Biochemist: The target is the M15 family metallopeptidase from Chryseobacterium piperi.

Target sequence: MVNLLRNQLIIFTGLRWSILKDSTLRNLEGVHPNLQKIIKTTITDSPVSFTVVEGLRTRARQQALFAQGRTRFGPRVTNVDGIKRRSNHQAKPDGFGHVVDIYPYFLGQVQVNHKDTIKNLRLIADHIKKIARSLNLEISWGGDW

Starting minibinder: MDPDLYLAIARAQFRAGKAFDPRHALYLVPSGGGRAARRELRRARRQEREDDRERRRALRRAR

A model of the two together, with the target as the first chain:
């Protein structure tokens, strides 16, 4: 019963209109103003609640990820050092991040490993692309690759 | 992003058996479009694939 409320009933009972989280606002800091506008416009009427889990990534953050499984404890998760090769999340020449990572978000939890996660990401992304077009902007979604 | 969340996302993708799945990522397309925008997006896709492969390899070694 409780698990159904977390995953199925909650999705369909209106929690998709979740209040914009402070963490999403923090994770949009330094992201290109146009991308911020798209996300902020979308999150208020998204068919599925979502959160931004990462936006602009500092050089230091990328170096820390690169160090895992090399000079720092933890598994190796990237071959991008943040200096010679820059992460897609690092600032572009205009000084802004041009990519955000999103996930469905329910009751304070990021939905990552769930049978509906892919379906939910598609619903969110399709809506985001529609909003972007209405603002004369374009989004490329990784799920279309 | 919290390092533990970054790794948790990689583990979830690994358990799902996806070879390459950047479905979490939304890229602002450079204004002006055209060939330059297409090249930038292809480069971004290659990096996403490379990082995904590295994370998956690390998770397999941990078993």
């Amino acid at each position: 019963m409780v698990n159904l409320l977390r995953n199925q009933l909650i999705i369909f009972t209106g929690l998709r209109w979740s209040i914009l989280k402070d963490s999403t606002l923090r994770n949009l800091e330094g992201v290109h103003p146009n991308l911020q506008k798209i996300i902020k416009t979308t999150i208020t009427d998204s068919p599925v609640s979502f959160t931004v889990v990462e936006g602009l990534r500092t050089r230091a953050r990328q170096q820390a990820l690169f160090a895992q499984g090399r000079t720092r404890f933890g598994p190796r998760v990237t071959n991008v050092d943040g200096i010679k090769r820059r992460s897609n999340h690092q600032a572009k020449p205009d000084g802004f991040g041009h990519v955000v990572d999103i996930y469905p978000y329910f009751l304070g939890q990021v939905q990552v490993n769930h049978k509906d996660t892919i379906k939910n990401l598609r619903l969110i992304a399709d809506h985001i692309k529609k909003i972007a077009r209405s603002l004369n902007l374009e989004i490329s979604w990784g799920g279309d690759w | 992003m919290d390092p533990d969340l970054y790794l948790a996302i990689a583990r979830a993708q690994f358990r799902a058996g996806k070879a390459f799945d950047p479905r979490h990522a939304l890229y602002l397309v450079p204004s002006g479009g055209g060939r330059a925008a297409r090249r930038e997006l292809r480069r971004a896709r290659r990096q996403e694939r490379e990082d995904d492969r590295e994370r998956r390899r690390a998770l397999r070694r941990a078993r």

Every structure and outcome here is predicted, with no binding measurements involved.

What happens when the binder changes leucine 7 to isoleucine and arginine 55 to glutamate?

Structural biologist: Leu7 rests on target Pro75, and Arg55 on target Val77. The mutant ranks lower than the start, which remains the current lead. Glu55 still reaches Val77, but Ile7 has no stable partner, so lost packing may contribute.

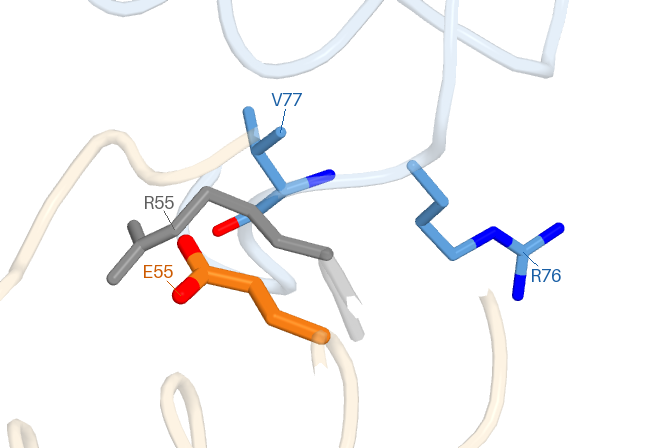
Arginine 55 to glutamate near target Arg76 and Val77, with the old side chain gray, the new orange and target residues blue. These views use one predicted model apiece and draw its polar contacts as dashes; the discussion ignores those that don't recur across predictions.

Biochemist: And arginine 23 to lysine with tyrosine 27 to glutamine?

Structural biologist: Arg23 lies against target Ile118, Trp141 and Gly143, and Tyr27 against target Asn88, Val99 and Trp145. This is a predicted loss. Gln27 gives up Trp145, and Lys23 nears the target's positive Arg122; either the missing ring or repulsion could matter.

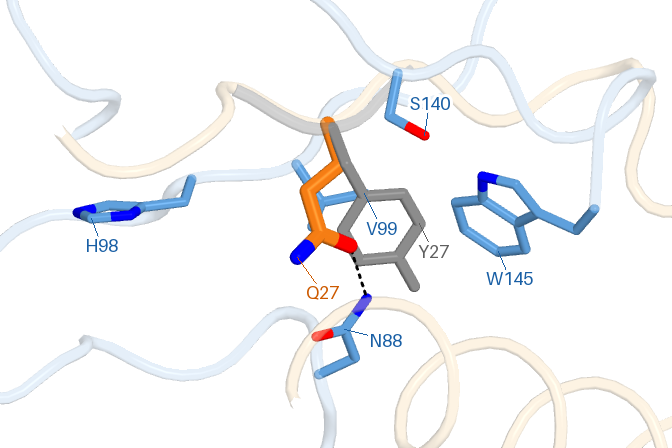
Tyrosine 27 to glutamine, with target Asn88, Val99 and Trp145.

Biochemist: What about tyrosine 27 to phenylalanine and leucine 28 to tyrosine?

Structural biologist: Both sit in the binder's strand, Tyr27 on that Trp145 patch and Leu28 on target His32, Asn34 and Leu35. The mutant ranks higher and becomes the current lead. The strand slides by one residue: Phe27 replaces binder Leu26 in a pocket of target Ile102, Ala125, Ile128, Ile139 and Trp141. Tyr28 inherits the old tyrosine's patch and hydrogen-bonds to target Lys92. Burying a nonpolar ring while keeping that patch covered probably helps.

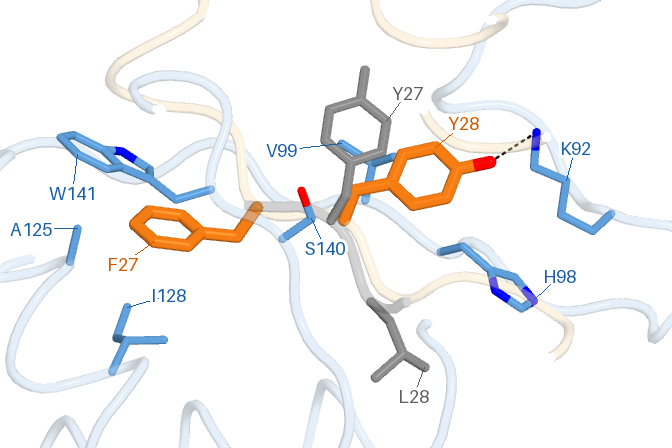
Tyrosine 27 to phenylalanine and leucine 28 to tyrosine, with target Lys92, Val99, Ile128 and Trp141.

Biochemist: How about isoleucine 9 to valine and aspartate 51 to leucine?

Structural biologist: Ile9 touches target Tyr103 and Val112; Asp51 hydrogen-bonds to target Thr78 and Asn79. The ranking is essentially unchanged, so neither is kept. Val9 adds target Val53 and Val110, while Leu51 meets target Val80. Nonpolar packing may offset the lost hydrogen bonds.

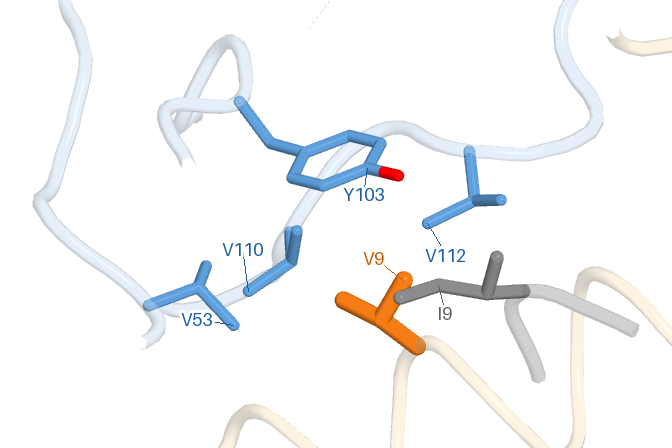
Isoleucine 9 to valine among target Val53, Tyr103, Val110 and Val112.

Biochemist: Tyrosine 6 to asparagine with glutamate 50 to asparagine?

Structural biologist: Tyr6 leans on target Leu65 and Val77, and Glu50 forms a salt bridge with target Arg85. The mutant ranks about level, and the current lead stays. Asn50 only grazes target Asn79, but Asn6 hydrogen-bonds to target Arg61, perhaps compensating.

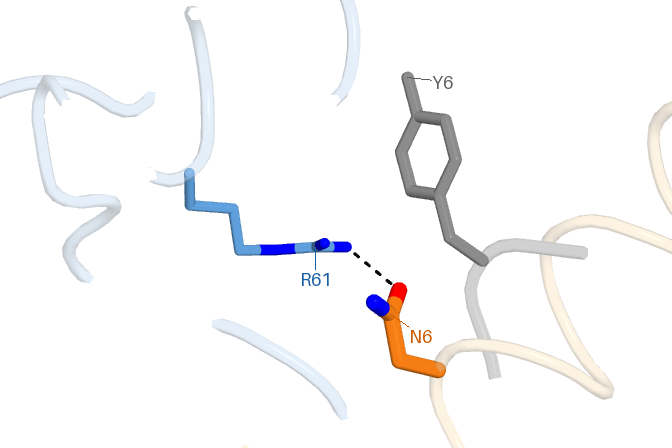
Tyrosine 6 to asparagine beside target Arg61, with the old binder overlaid on the new pose.

Biochemist: And arginine 11 to glutamate with arginine 23 to isoleucine?

Structural biologist: Arg11, in the first helix, has no lasting contact; Arg23, in the loop before the strand, touches target Gly142 and Gly143. The predicted gain is large, making this the current lead. Glu11 merely brushes target Pro75, and Ile23 retains Gly142. Elsewhere, binder Asp2 and Asp4 gain salt bridges to target Arg26 and Arg61. Shedding positive charge may suit this arginine-bearing surface, though neither mutation can be credited alone.

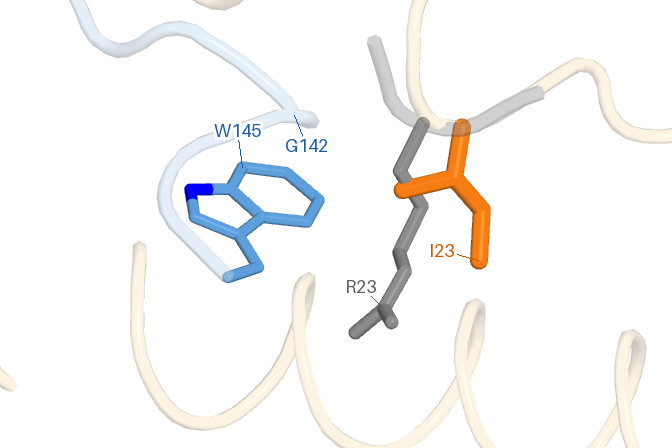
Arginine 23 to isoleucine near target Gly142 and Trp145.

Biochemist: What of aspartate 21 to glutamate and arginine 55 to glycine?

Structural biologist: Asp21 skims target Tyr103. Arg55 lies along target Arg76 and Val77, hydrogen-bonding to the latter's backbone. The pair ranks far lower. Neither replacement holds a contact, and glycine may also loosen the second helix.

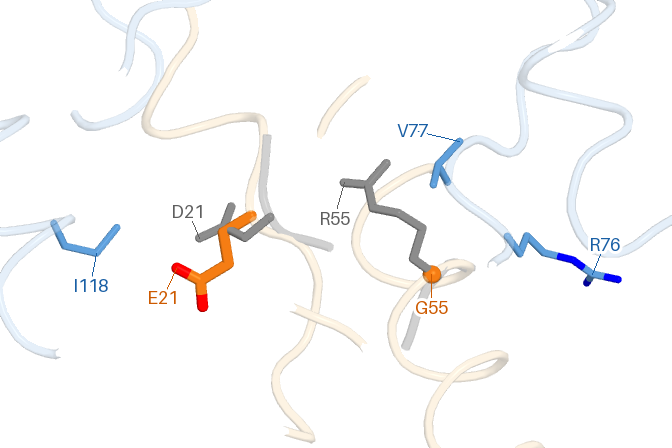
Arginine 55 to glycine and aspartate 21 to glutamate, with target Arg76, Val77 and Ile118.

Biochemist: Leucine 26 to lysine and alanine 44 to tyrosine?

Structural biologist: Both original residues touch target Trp145, and Leu26 also meets target Val99. A predicted loss follows, although Lys26 gains a salt bridge to target Asp101. It also approaches the target's positive Arg57, while Tyr44 settles on target Asn88, Val99 and Trp145, possibly crowding binder Tyr28, which loses Asn88 and Lys92.

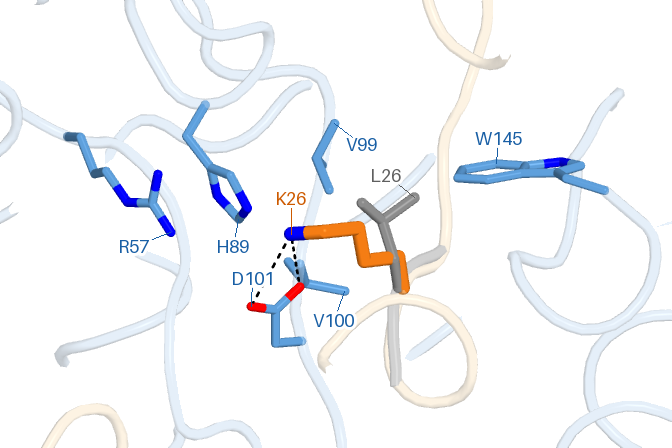
Leucine 26 to lysine, with target Arg57, His89, Asp101 and Trp145.

Biochemist: How do aspartate 4 to threonine and glutamate 54 to alanine fare?

Structural biologist: Asp4 pairs with target Arg61, and the binder's Glu54 rests on target Asn79. They rank lower. Thr4 hydrogen-bonds to Arg61 without the charge pairing, and Ala54 scarcely reaches the target; either could be responsible.

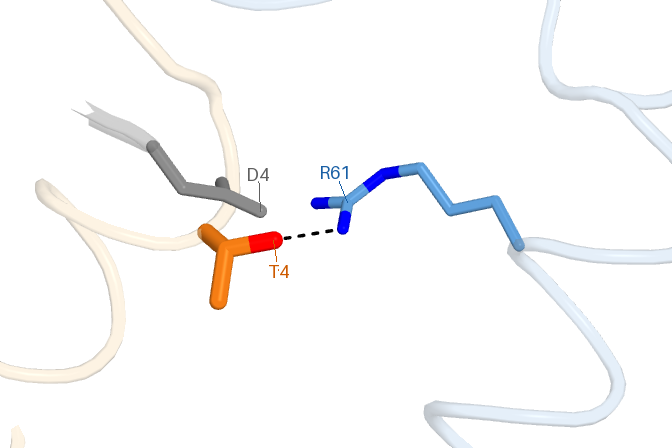
Aspartate 4 to threonine beside target Arg61.

Biochemist: And isoleucine 9 to alanine with glutamine 47 to tyrosine?

Structural biologist: Ile9 now nestles among target Val53, Tyr103, Val110 and Val112. Gln47 touches target Val80 and hydrogen-bonds to the backbone of target Arg86. This brings a large predicted loss. Ala9 seems too small for its patch, and Tyr47 trades glutamine's contacts for target Arg85.

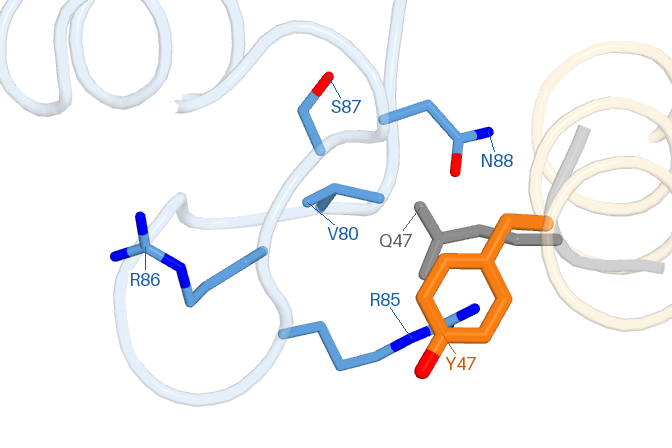
Glutamine 47 to tyrosine near target Val80, Arg85 and Arg86.

Biochemist: Glutamate 11 to histidine and arginine 45 to lysine?

Structural biologist: Glu11 hardly meets target Pro75, while Arg45 lies on target Trp145. The mutant ranks much lower. His11 reaches target Val77 and Lys45 keeps Trp145, so local contacts explain little, though binder Asp2 loses its salt bridge.

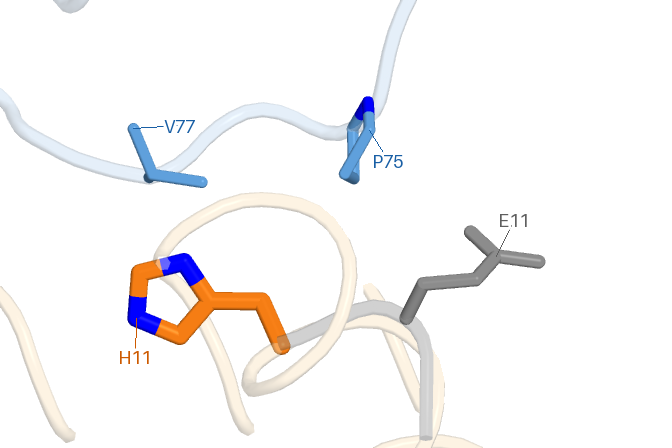
Glutamate 11 to histidine near target Pro75 and Val77, with the old binder overlaid on the new pose.

Biochemist: What about phenylalanine 27 to methionine and valine 29 to asparagine?

Structural biologist: Phe27 fills the hydrophobic pocket, and Val29 touches target Leu35 and Ile139. The predicted loss is large. Met27 lies outside the pocket on target Val99, Ser140 and Trp145, and Asn29 pairs with target Glu138. The strand apparently slips back to its original register without these nonpolar anchors.

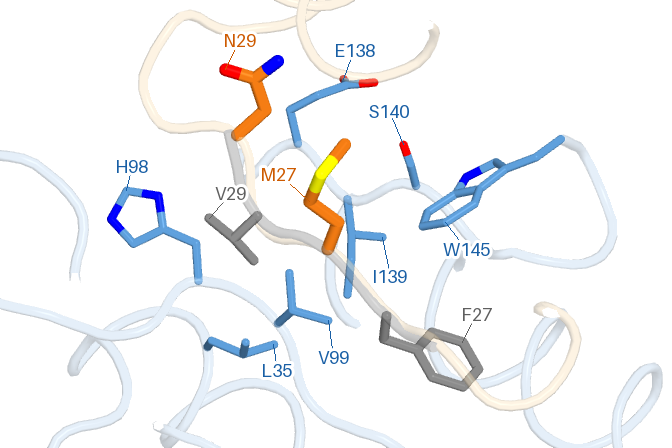
Phenylalanine 27 to methionine and valine 29 to asparagine, with target Leu35, Val99, Glu138 and Ile139.

Biochemist: Aspartate 4 to glutamate with arginine 45 to tyrosine?

Structural biologist: Asp4 bridges to target Arg61, and Arg45 contacts target Trp145. This ranks far lower. Tyr45 stays on Trp145, but Glu4 finds no steady partner, suggesting that position 4 depends on geometry as well as charge.

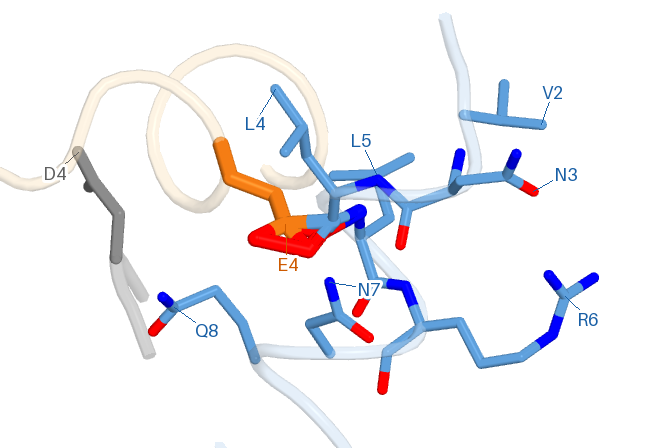
Aspartate 4 to glutamate with target Val2 through Gln8, the old binder overlaid on the new pose.

Biochemist: And histidine 24 to arginine with alanine 25 to leucine?

Structural biologist: His24 touches target Ile118 and Gly143, and Ala25 target Asp101 and Tyr103. The ranking hardly moves, so the current lead stands. Arg24 loses that packing, while Leu25 keeps alanine's partners. Both retain their backbone hydrogen bonds, which may explain the tolerance.

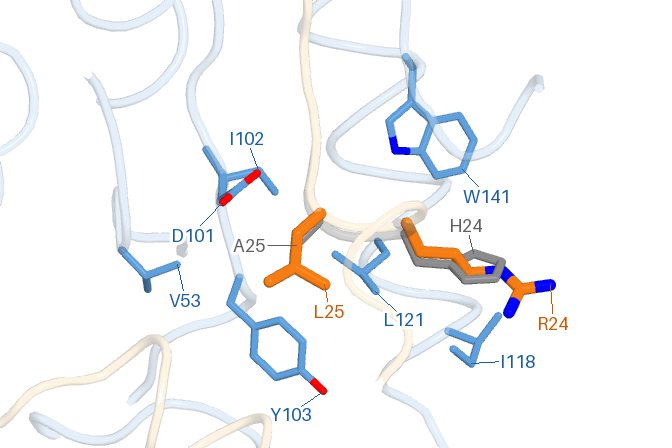
Alanine 25 to leucine and histidine 24 to arginine, with target Asp101, Tyr103, Ile118 and Trp141.

Biochemist: Alanine 10 to isoleucine and alanine 25 to arginine?

Structural biologist: Ala10 grazes target Pro75 and Val77; Ala25 sits against target Asp101 and Tyr103. The result is a predicted loss, even though Ile10 packs against Val77 and Arg25 forms a salt bridge with Asp101. Hydrogen bonds lost elsewhere, to target Arg57, Asn88 and Asn113, may outweigh them.

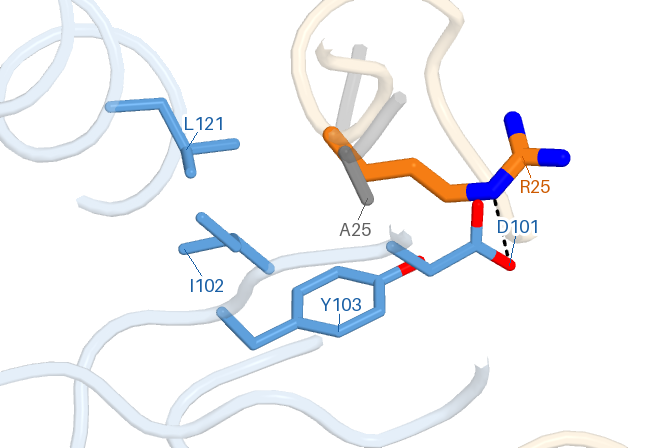
Alanine 25 to arginine near target Asp101, Ile102 and Tyr103.

Biochemist: How about isoleucine 23 to proline and arginine 45 to methionine?

Structural biologist: Ile23 touches target Gly142, and Arg45 target Trp145. The mutant ranks much lower. Both contacts survive, but the pose moves and binder Asp2 and Asp4 lose their salt bridges. Proline might reshape the loop, though the cause is unclear.

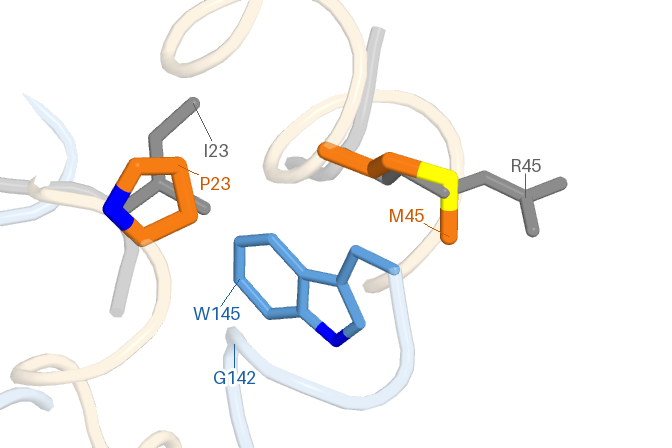
Isoleucine 23 to proline and arginine 45 to methionine, with target Gly142 and Trp145.

Biochemist: Glutamate 40 to lysine with glutamate 48 to glycine?

Structural biologist: Glu40 brushes target Lys92; Glu48 hydrogen-bonds to target Asn88 and leans on target Trp145. A large predicted loss results. Lys40 holds no contact, and Gly48 scarcely reaches either partner. Lost contacts and a more flexible helix are plausible causes.

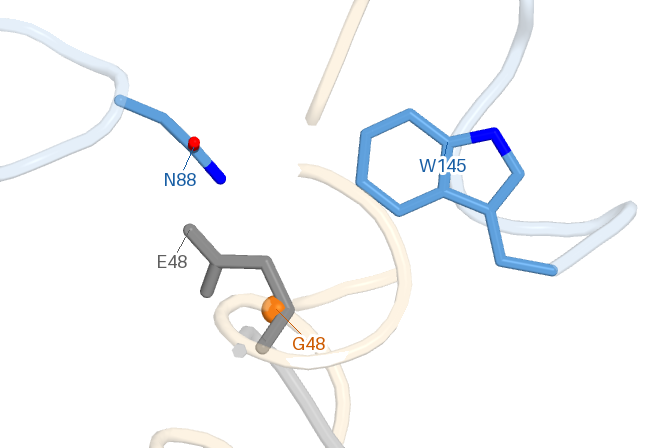
Glutamate 48 to glycine beside target Asn88 and Trp145.

Biochemist: And aspartate 2 to leucine with leucine 7 to tryptophan?

Structural biologist: Asp2 pairs with target Arg26, and Leu7 now rests on target Leu65. The mutant ranks lower. Leu2 disengages, and Trp7 moves to target Gln68 and Pro75, which apparently does not make up for the missing salt bridge.

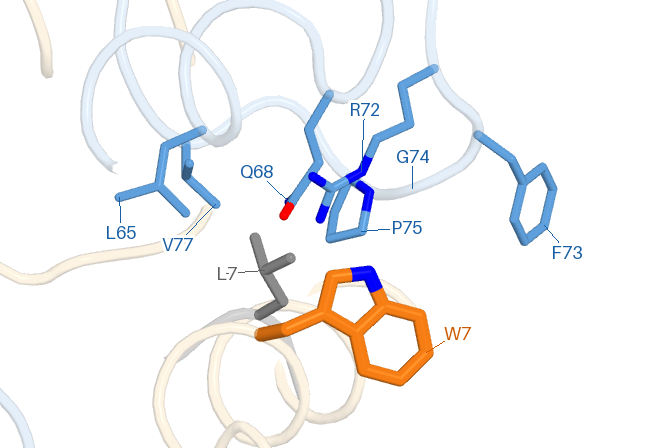
Leucine 7 to tryptophan near target Leu65, Gln68 and Pro75.

Biochemist: Which design ranks highest overall?

Structural biologist: The one carrying arginine 11 to glutamate, arginine 23 to isoleucine, tyrosine 27 to phenylalanine and leucine 28 to tyrosine. It ranks far higher than the start, with a confidently predicted interface.

Final sequence: MDPDLYLAIAEAQFRAGKAFDPIHALFYVPSGGGRAARRELRRARRQEREDDRERRRALRRAR

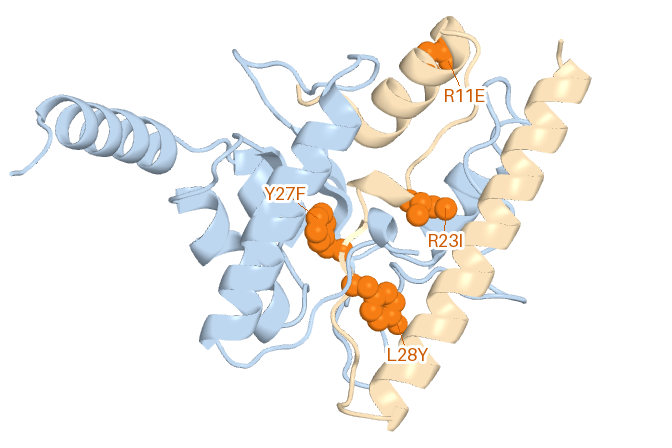
The final complex, target pale blue and binder pale orange, with side chains that differ from the start as orange spheres.

Biochemist: So what does this target want from a binder?

Structural biologist: The predictions favor a strand whose backbone pairs with target Val100, Ser140 and Gly142. Along it, the binder's Phe27 fills the hydrophobic pocket, Leu26 and Tyr28 cover target Val99 and Trp145, and nonpolar Val29 follows. In and before the first helix, they favor aspartates at binder positions 2 and 4 facing target arginines, and a branched hydrophobic residue at 9. Glu11 and Ile23 are favored together, despite little direct contact. The second helix contributes long polar side chains: binder Arg45 and Glu48 at target Trp145, and Gln47 and Arg55 hydrogen-bonding to the target's backbone.

Because mutations come in pairs, individual roles remain inferences. Still, the predictions argue against glycine in the second helix, alanine at 9, losing the ring at 27, and positive residues at 25 or 26, where a new salt bridge to target Asp101 comes with a lower rank.